Researcher: The target is phosphoribosyl-ATP pyrophosphatase: MGERTANVEPRPVGPVLEELAATIAGRWDADPEASYTVRLLKGPEDRVLKKVCEEAVEVALASKDGDHDHVRYEAADLVYHLMVCLERQGVSLEELAGELAARFK

The starting nanobody is: QVQLVESGGGLVQAGDSLRLSCAASGRTSIILATAWFRQAPGKEREFVAAIVMDDGGTYYADSVRGRFTISKDNAKNTVNLRMNSLKSEDTAIYYCAAMVNPIIDKFDEPESYSYWGQGTQVTVSS

Structure prediction before any mutation:
């Protein structure tokens, strides 16, 4: 059975992603042993790379179950870990958006 | 979504060892880290130890470092706290907690944890 995270209020995409990117970037200044995000930013690169792969699989599994709320949950986890990976590589949210926008014709 | 059940508490004498277990059920794949907190009468809930589920990394409060060991058993979906050299100051209700939100993610803060067990009592007599 799928997991429900019911009652999630829709929010504007841009501001939420900008806030998330800023939150992740701010963790460079935090204690390297104090939080989950700092461990991903400052730890071995494979740690975040493994999480990206694992969350992508969870999205696929939730999709095969047809569980709308669970897909939303796992997709949010995937986006988070992908954005940590982008931060480590110095790829900004604006650069990602530019890459995507260039594909609209 | 996740349920946590603690076990293994009890009454022991100072210097003894005790092992607590936290069994997770439900959608356990969403758990990023599992932690133990404790609360003595009249005190705030205090961080004890945490383990990161995907790589086994651990973090300990200074007051228990070297005496307590947190570990996980993925096959049983359990996280254990082995408590050696117990002191009367260790007397408290011990709670298991699960972190699922990577944005509010400080290991030693209760607000970082979305799911909590009901607690198990540990009493260390002198």
């Amino acid at each position: 059975m799928g997991e429900r995270t019911a009652n999630v209020e829709p929010r504007p995409v841009g501001p939420v992603l900008e806030e998330l990117a800023a939150t992740i970037a701010g963790r460079w200044d935090a204690d390297p042993e104090a939080s989950y995000t700092v461990r991903l930013l400052k730890g071995p690169e494979d740690r975040v790379l493994k999480k990206v792969c694992e969350e992508a699989v969870e999205v696929a599994l939730a999709s095969k179950d047809g569980d709308h709320d669970h897909v939303r949950y796992e997709a949010a986890d995937l986006v988070y870990h992908l954005m940590v990976c982008l931060e480590r590589q110095g790829v900004s949210l604006e650069e990602l958006a530019g890459e995507l926008a260039a594909r609209f014709k | 979504q996740v349920q946590l059940v603690e076990s293994g508490g009890g009454l022991v004498q100072a210097g003894d060892s005790l092992r607590l277990s936290c069994a997770a059920s439900g959608r356990t794949s969403i758990i990023l880290a599992t932690a133990w907190f404790r609360q003595a009468p009249g005190k705030e809930r205090e961080f004890v130890a945490a383990i990161v589920m995907d790589d086994g990394g651990t973090y300990y409060a200074d007051s228990v470092r070297g005496r307590f060991t947190i570990s996980k058993d993925n096959a049983k979906n359990t996280v254990n706290l082995r408590m050696n050299s117990l002191k009367s100051e260790d007397t408290a209700i011990y709670y298991c907690a699960a972190m699922v939100n990577p944005i509010i993610d400080k290991f030693d803060e209760p607000e970082s944890y979305s799911y909590w067990g009901q607690g198990t009592q540990v009493t260390v007599s002198s």

Modeller: All structures and binding effects here are model predictions, so experiments might show something different.

Researcher: Numbering sequentially along each chain, the first step takes binder valine 52 to proline and aspartate 105 to leucine. Val52 rests against target Arg39, while Asp105 forms a salt bridge with target Arg27 and hydrogen bonds with Tyr36 and Thr37. Is that a predicted gain or loss?

Modeller: A large loss, with no reliable bound pose, so the starting design remains the running best. Leucine cannot supply the carboxylate's interactions, and proline may distort CDR2. Either could be responsible.

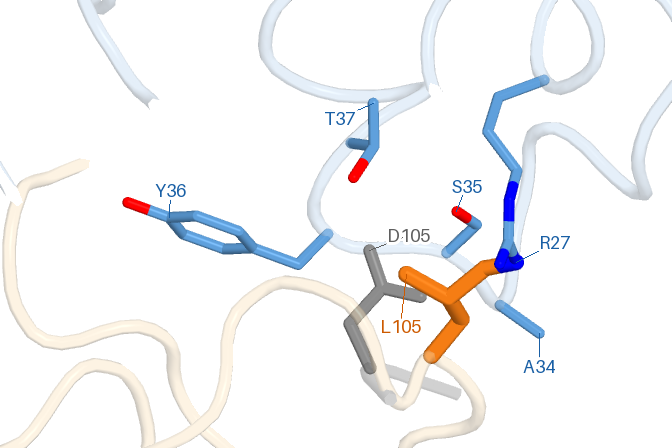
Aspartate 105 to leucine near target Arg27, Tyr36 and Thr37, with the old side chain gray, the new one orange and target residues blue. Dashes in these pictures mark polar contacts in a single prediction; some don't hold up in repeat predictions, and the text doesn't count them.

Researcher: Binder Leu32 touches target Tyr36, and binder Tyr59 touches target Glu33. Do leucine 32 to threonine and tyrosine 59 to tryptophan make the nanobody stick better?

Modeller: No, predicted binding is much worse, and the complex is uncertain. Threonine offers less hydrophobic surface and tryptophan needs more room, but their effects cannot be separated.

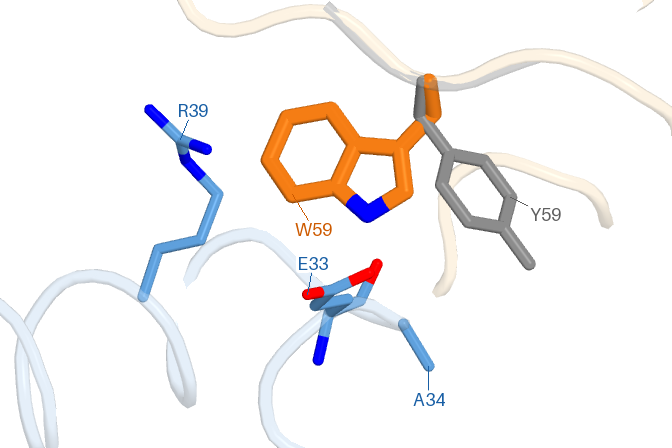
Tyrosine 59 to tryptophan, overlaid on the earlier pose beside target Glu33, Ala34 and Arg39.

Researcher: At that same contact with target Glu33, is tyrosine 59 to histidine beneficial, detrimental or neutral?

Modeller: Neutral in the prediction, so Tyr59 stays. Histidine still lies against Glu33 and adds hydrogen bonds to its side chain and backbone. Those may merely replace bonds to water.

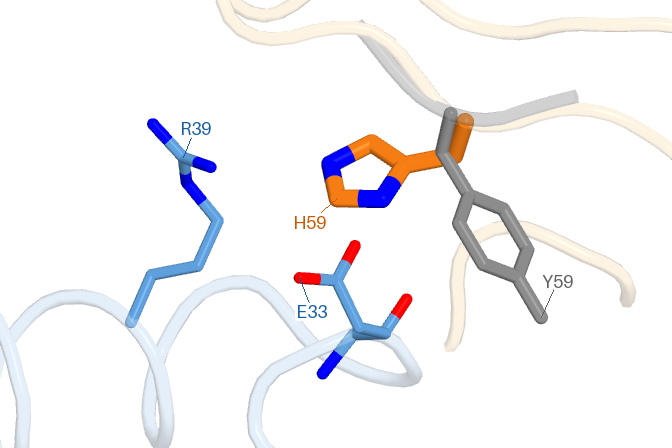
Tyrosine 59 to histidine beside target Glu33 and Arg39.

Researcher: Binder Ser29 grazes target Glu58, and binder Asp105 pairs with target Arg27. Do serine 29 to tyrosine and aspartate 105 to glutamine improve binding?

Modeller: No, predicted binding falls sharply, and no dependable pose emerges. Glutamine is uncharged and longer, so it may fit the aspartate's bonding network poorly, though Tyr29 could also contribute.

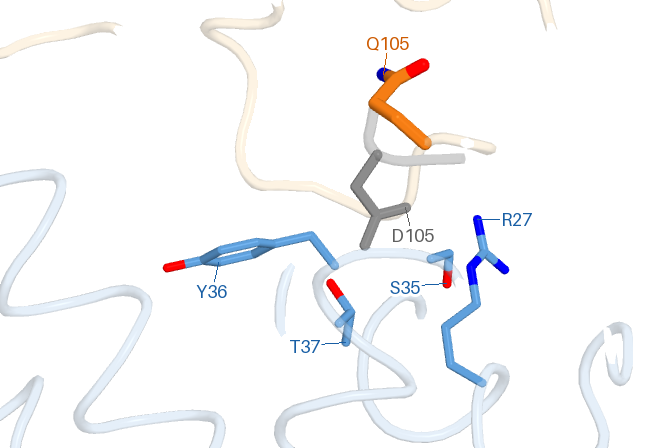
Aspartate 105 to glutamine near target Arg27, Ser35, Tyr36 and Thr37.

Researcher: Next come aspartate 105 to asparagine and phenylalanine 107 to serine. Near Asp105's network, binder Phe107 covers target Ala34, Ser35, Tyr36 and Arg39, with a backbone hydrogen bond to Ala34. Gain or loss?

Modeller: A large predicted loss, without a credible pose. Asparagine keeps the shape but drops the charge, and serine removes the ring. Both plausibly weaken the hold on this stretch of the target.

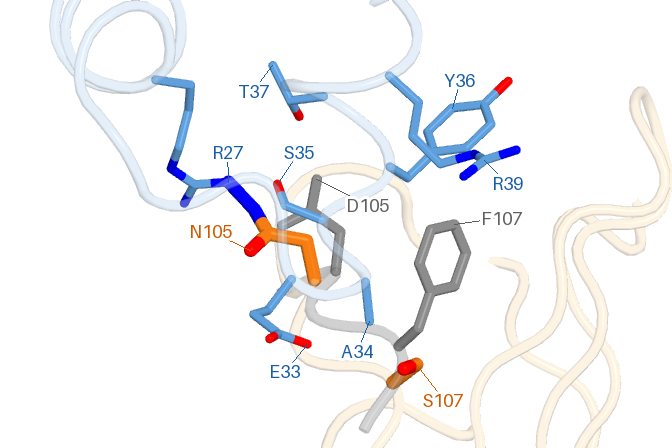
Aspartate 105 to asparagine and phenylalanine 107 to serine near target Arg27, Ala34, Tyr36 and Arg39.

Researcher: In CDR2, binder Asp55 makes salt bridges with target Arg39 and Arg47. Does aspartate 55 to tyrosine give a tighter complex?

Modeller: Yes, predicted binding improves, and this becomes the running best. Tyr55 lies against Arg47. Binder Val52 moves from target Arg39 to Tyr36, binder Thr58 makes a backbone hydrogen bond to Arg39, and binder Tyr59 reaches Ala34. Aromatic rings pair well with arginine, and the resettled loop probably outweighs the lost salt bridges.

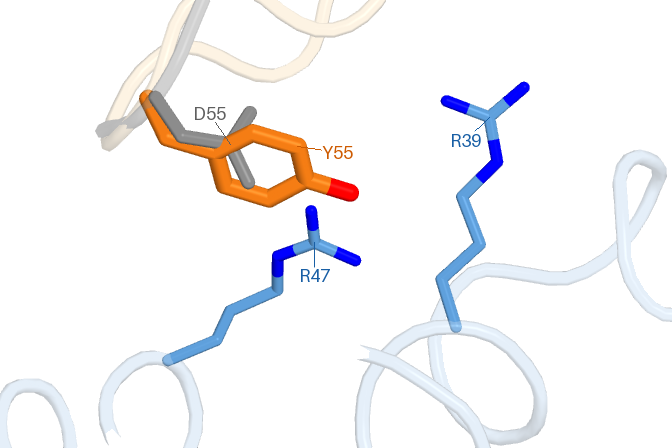
Aspartate 55 to tyrosine beside target Arg39 and Arg47.

Researcher: With Tyr55 in place, which label fits phenylalanine 107 to histidine, replacing the ring that spans target Ala34 to Tyr36 and Arg39?

Modeller: Strongly detrimental, by prediction, with no trustworthy pose. This substitution stands alone, so position 107 itself matters. A smaller, more polar ring apparently cannot replace the phenyl group.

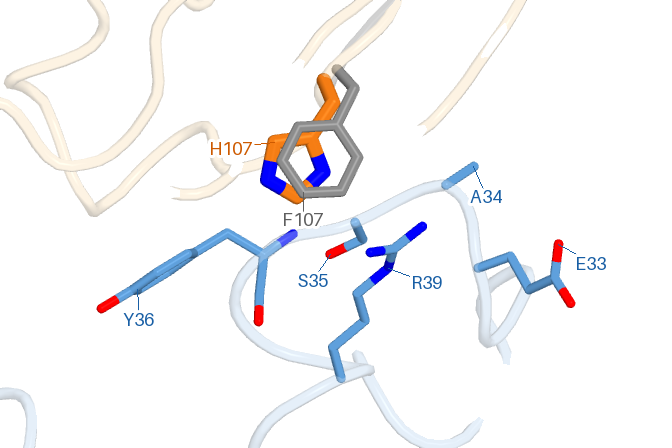
Phenylalanine 107 to histidine, overlaid on the earlier pose near target Ala34, Tyr36 and Arg39.

Researcher: Binder Pro102 nestles against target Tyr36 and Tyr80, with backbone hydrogen bonds to Thr37 and Tyr80. Asp105 and Phe107 still hold the stretch around target Tyr36. Do proline 102 to phenylalanine, aspartate 105 to glutamine and phenylalanine 107 to methionine help?

Modeller: No, expected binding is far worse, and the nanobody cannot be placed reliably. Three CDR3 contacts change together, so added bulk, lost charge and the missing ring at 107 are all candidate causes.

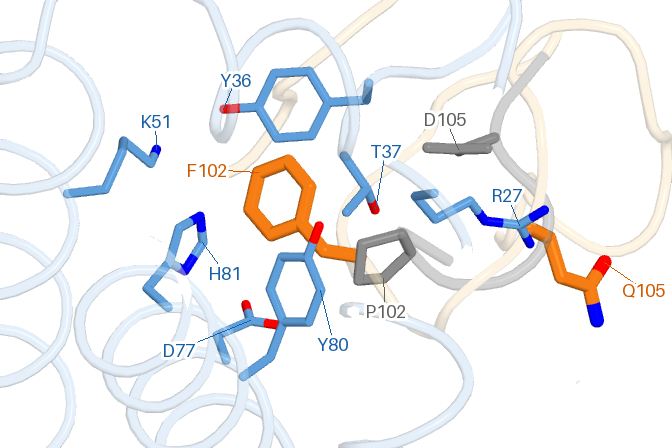
Proline 102 to phenylalanine and aspartate 105 to glutamine near target Arg27, Tyr36, Asp77 and Tyr80.

Researcher: Would phenylalanine 107 to glutamine alone, at that patch around target Ala34 and Tyr36, be a gain or a loss?

Modeller: A large computed loss, again with an unresolved pose. Glutamine could in principle keep the backbone hydrogen bond, so, as with histidine, the likely problem is losing a broad hydrophobic face.

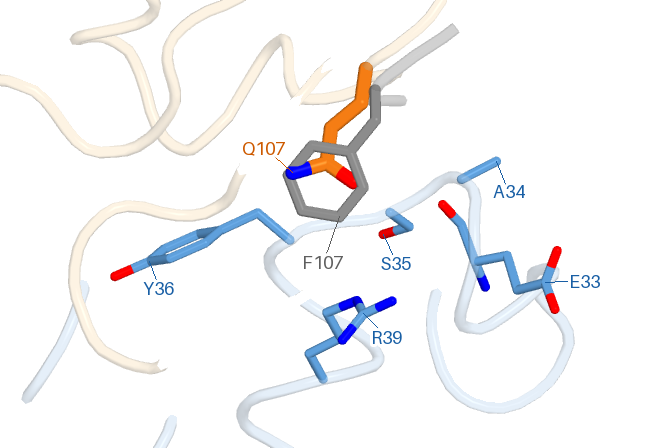
Phenylalanine 107 to glutamine near target Glu33, Ala34, Ser35, Tyr36 and Arg39.

Researcher: The binder's own Arg27 pairs with target Asp67 and touches His70. Binder Leu32 meets target Tyr36, and Tyr59 meets Glu33 and Ala34. Do arginine 27 to tyrosine, leucine 32 to phenylalanine and tyrosine 59 to leucine strengthen binding?

Modeller: No, predicted binding is much weaker, with no convincing pose. The step removes a salt bridge, enlarges residue 32 and takes the ring from 59, and it cannot show which matters most.

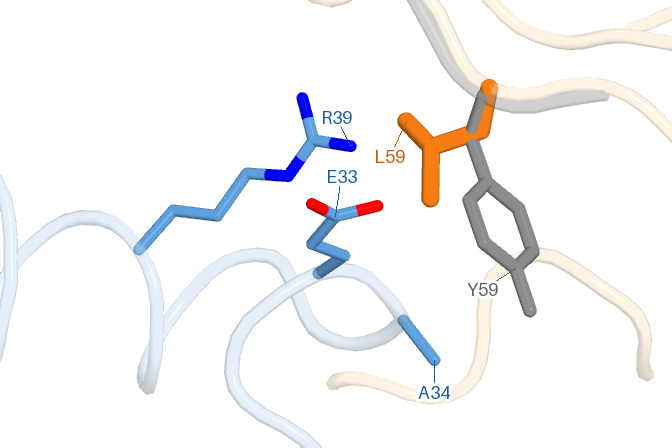
Tyrosine 59 to leucine, overlaid on the earlier pose beside target Glu33, Ala34 and Arg39.

Researcher: How would you label proline 102 to glutamine with lysine 106 to tyrosine? Binder Pro102 sits against target Tyr36 and Tyr80, while binder Lys106 only brushes Ala34 and Ser35.

Modeller: Beneficial in the prediction, and both join the running best. Gln102 keeps the tyrosine contacts and the backbone bond to target Thr37, and adds a hydrogen bond to Asp77. Tyr106 spreads over target Arg27, Ala30, Ala34 and Ser35. The pose shifts, costing binder Arg27 its contacts with Asp67 and His70, and binder Val100 its backbone bond to target Tyr73. The fuller CDR3 contact probably more than compensates, though neither substitution can be credited alone.

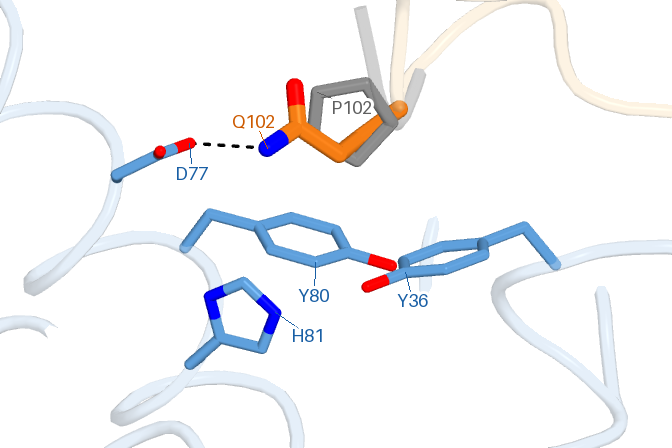
Proline 102 to glutamine among target Tyr36, Asp77, Tyr80 and His81.

Researcher: Binder Ile30 leans on target Tyr73, and Leu32 on target Tyr36. Do isoleucine 30 to arginine and leucine 32 to isoleucine improve binding?

Modeller: No, predicted binding stays about the same, and neither is kept from this step. Both contacts persist, although Arg30 comes near the like charge of target Arg4. Isoleucine probably passes because it matches leucine's size and hydrophobicity.

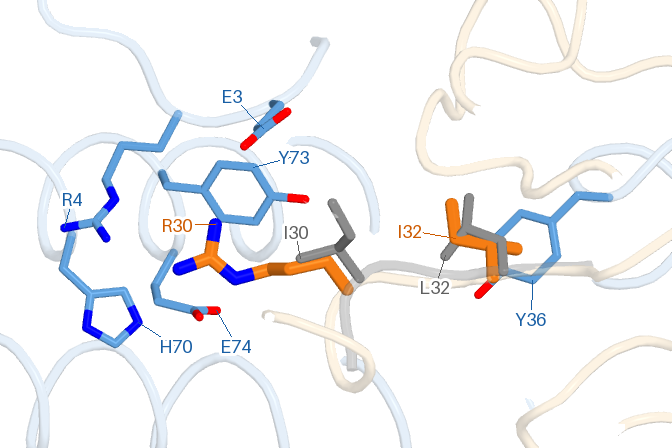
Isoleucine 30 to arginine and leucine 32 to isoleucine near target Arg4, Tyr36 and Tyr73.

Researcher: And isoleucine 30 to arginine by itself, at that Tyr73 contact: gain or loss?

Modeller: Neither, in the prediction, so the running best is unchanged. Arg30 still rests on Tyr73, perhaps because its long aliphatic stem can stand in for isoleucine.

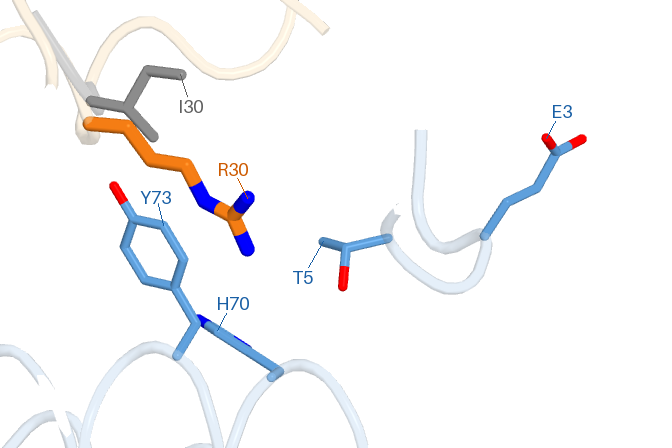
Isoleucine 30 to arginine near target Glu3, Thr5, His70 and Tyr73.

Researcher: Binder Ile103 now holds target Arg27 through a backbone hydrogen bond, and Leu32 still touches target Tyr36. Do leucine 32 to isoleucine and isoleucine 103 to valine make it stick better?

Modeller: No, predicted binding is worse, and the pair is dropped. Ile32 keeps its contact, and Val103 keeps the bond and touches target Thr23. Binder Asp54 gains a salt bridge with target Lys50, and binder Asn101 meets Asp77 and Tyr80. But Gln102 loses its hold on target Tyr36, Thr37 and Asp77, which may explain the decline.

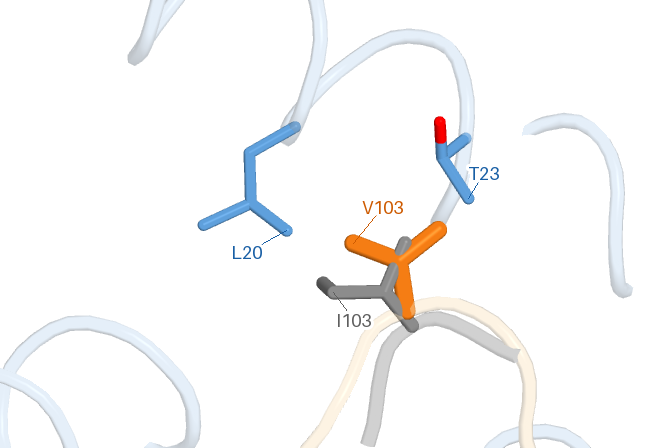
Isoleucine 103 to valine near target Leu20 and Thr23.

Researcher: Which label suits isoleucine 30 to arginine, isoleucine 103 to valine and isoleucine 104 to arginine together? Binder Ile30 touches target Tyr73, Ile103 bonds to target Arg27, and Ile104 has no lasting target contact.

Modeller: Beneficial, as predicted, and all three enter the running best. Arg30 and Val103 preserve the old contacts, and Arg104 only skims target Arg27, so the contacts do not explain the gain. Replacing a possibly exposed hydrophobic residue at 104 might help, but no variant isolates that.

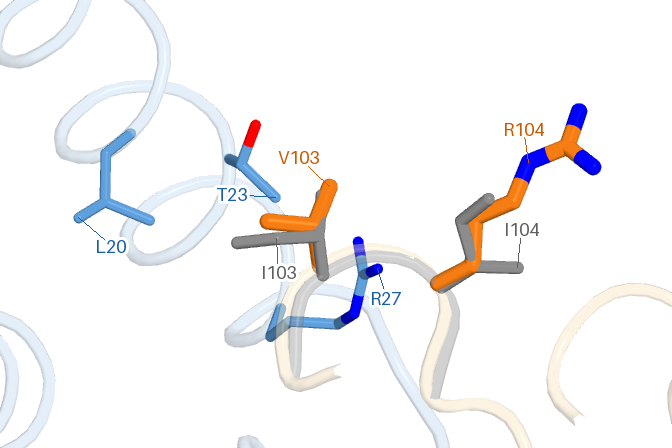
Isoleucine 103 to valine and isoleucine 104 to arginine near target Leu20, Thr23 and Arg27.

Researcher: Binder Leu32 still sits against target Tyr36. Does leucine 32 to phenylalanine improve binding?

Modeller: No, predicted binding is far worse, so leucine stays. Phe32 still touches Tyr36, and binder Gln1 gains a backbone hydrogen bond to target Glu3. Those contacts do not account for the loss, though the larger ring may crowd a site that suits a compact aliphatic residue.

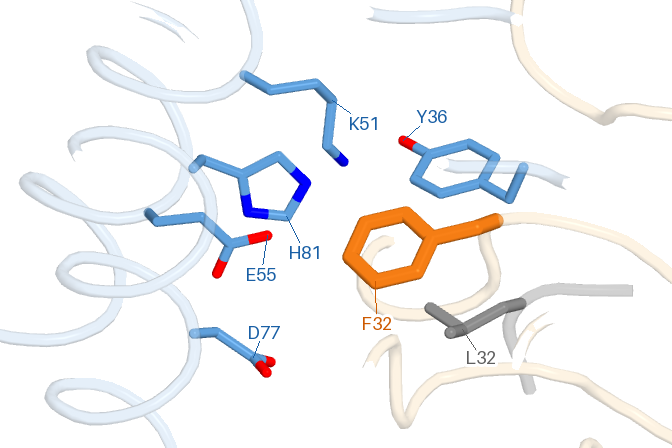
Leucine 32 to phenylalanine near target Tyr36, Lys51, Glu55, Asp77 and His81.

Researcher: Which design comes out best overall?

Modeller: The one carrying Arg30, Tyr55, Gln102, Val103, Arg104 and Tyr106. It is predicted to bind far better than the start, with a confidently modelled interface: QVQLVESGGGLVQAGDSLRLSCAASGRTSRILATAWFRQAPGKEREFVAAIVMDYGGTYYADSVRGRFTISKDNAKNTVNLRMNSLKSEDTAIYYCAAMVNQVRDYFDEPESYSYWGQGTQVTVSS

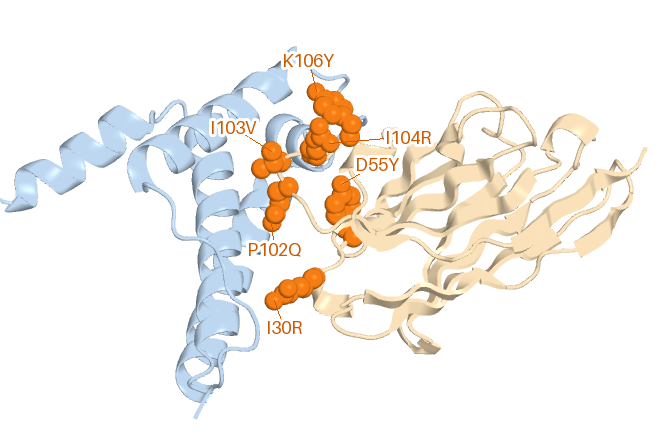
The final complex, with the target pale blue, the binder pale orange and side chains that differ from the start as orange spheres.

Researcher: What does this target want from a binder?

Modeller: The predictions favor a CDR3 that grips target Ala34 to Thr37, where a loop enters a helix. Keep phenylalanine at binder position 107, since polar replacements fare very badly. Keep aspartate at 105 to pair with target Arg27 and bond to Tyr36 and Thr37. Every variant replacing it does poorly, although each also carries other substitutions. Gln102, reaching target Asp77, and Tyr106, covering the target's loop, are favored as a pair.

Outside CDR3, the predictions favor tyrosine over aspartate at 55, against target Arg47, and leucine at 32, against target Tyr36. Avoid phenylalanine at 32. Position 30 accepts isoleucine or arginine against target Tyr73, and 59 accepts tyrosine or histidine beside target Glu33. Val103 and Arg104 are supported only in combination with Arg30. Avoid judging a substitution by its new polar bonds alone: added hydrogen bonds can leave predicted binding unchanged, while giving up salt bridges for a better fit can improve it.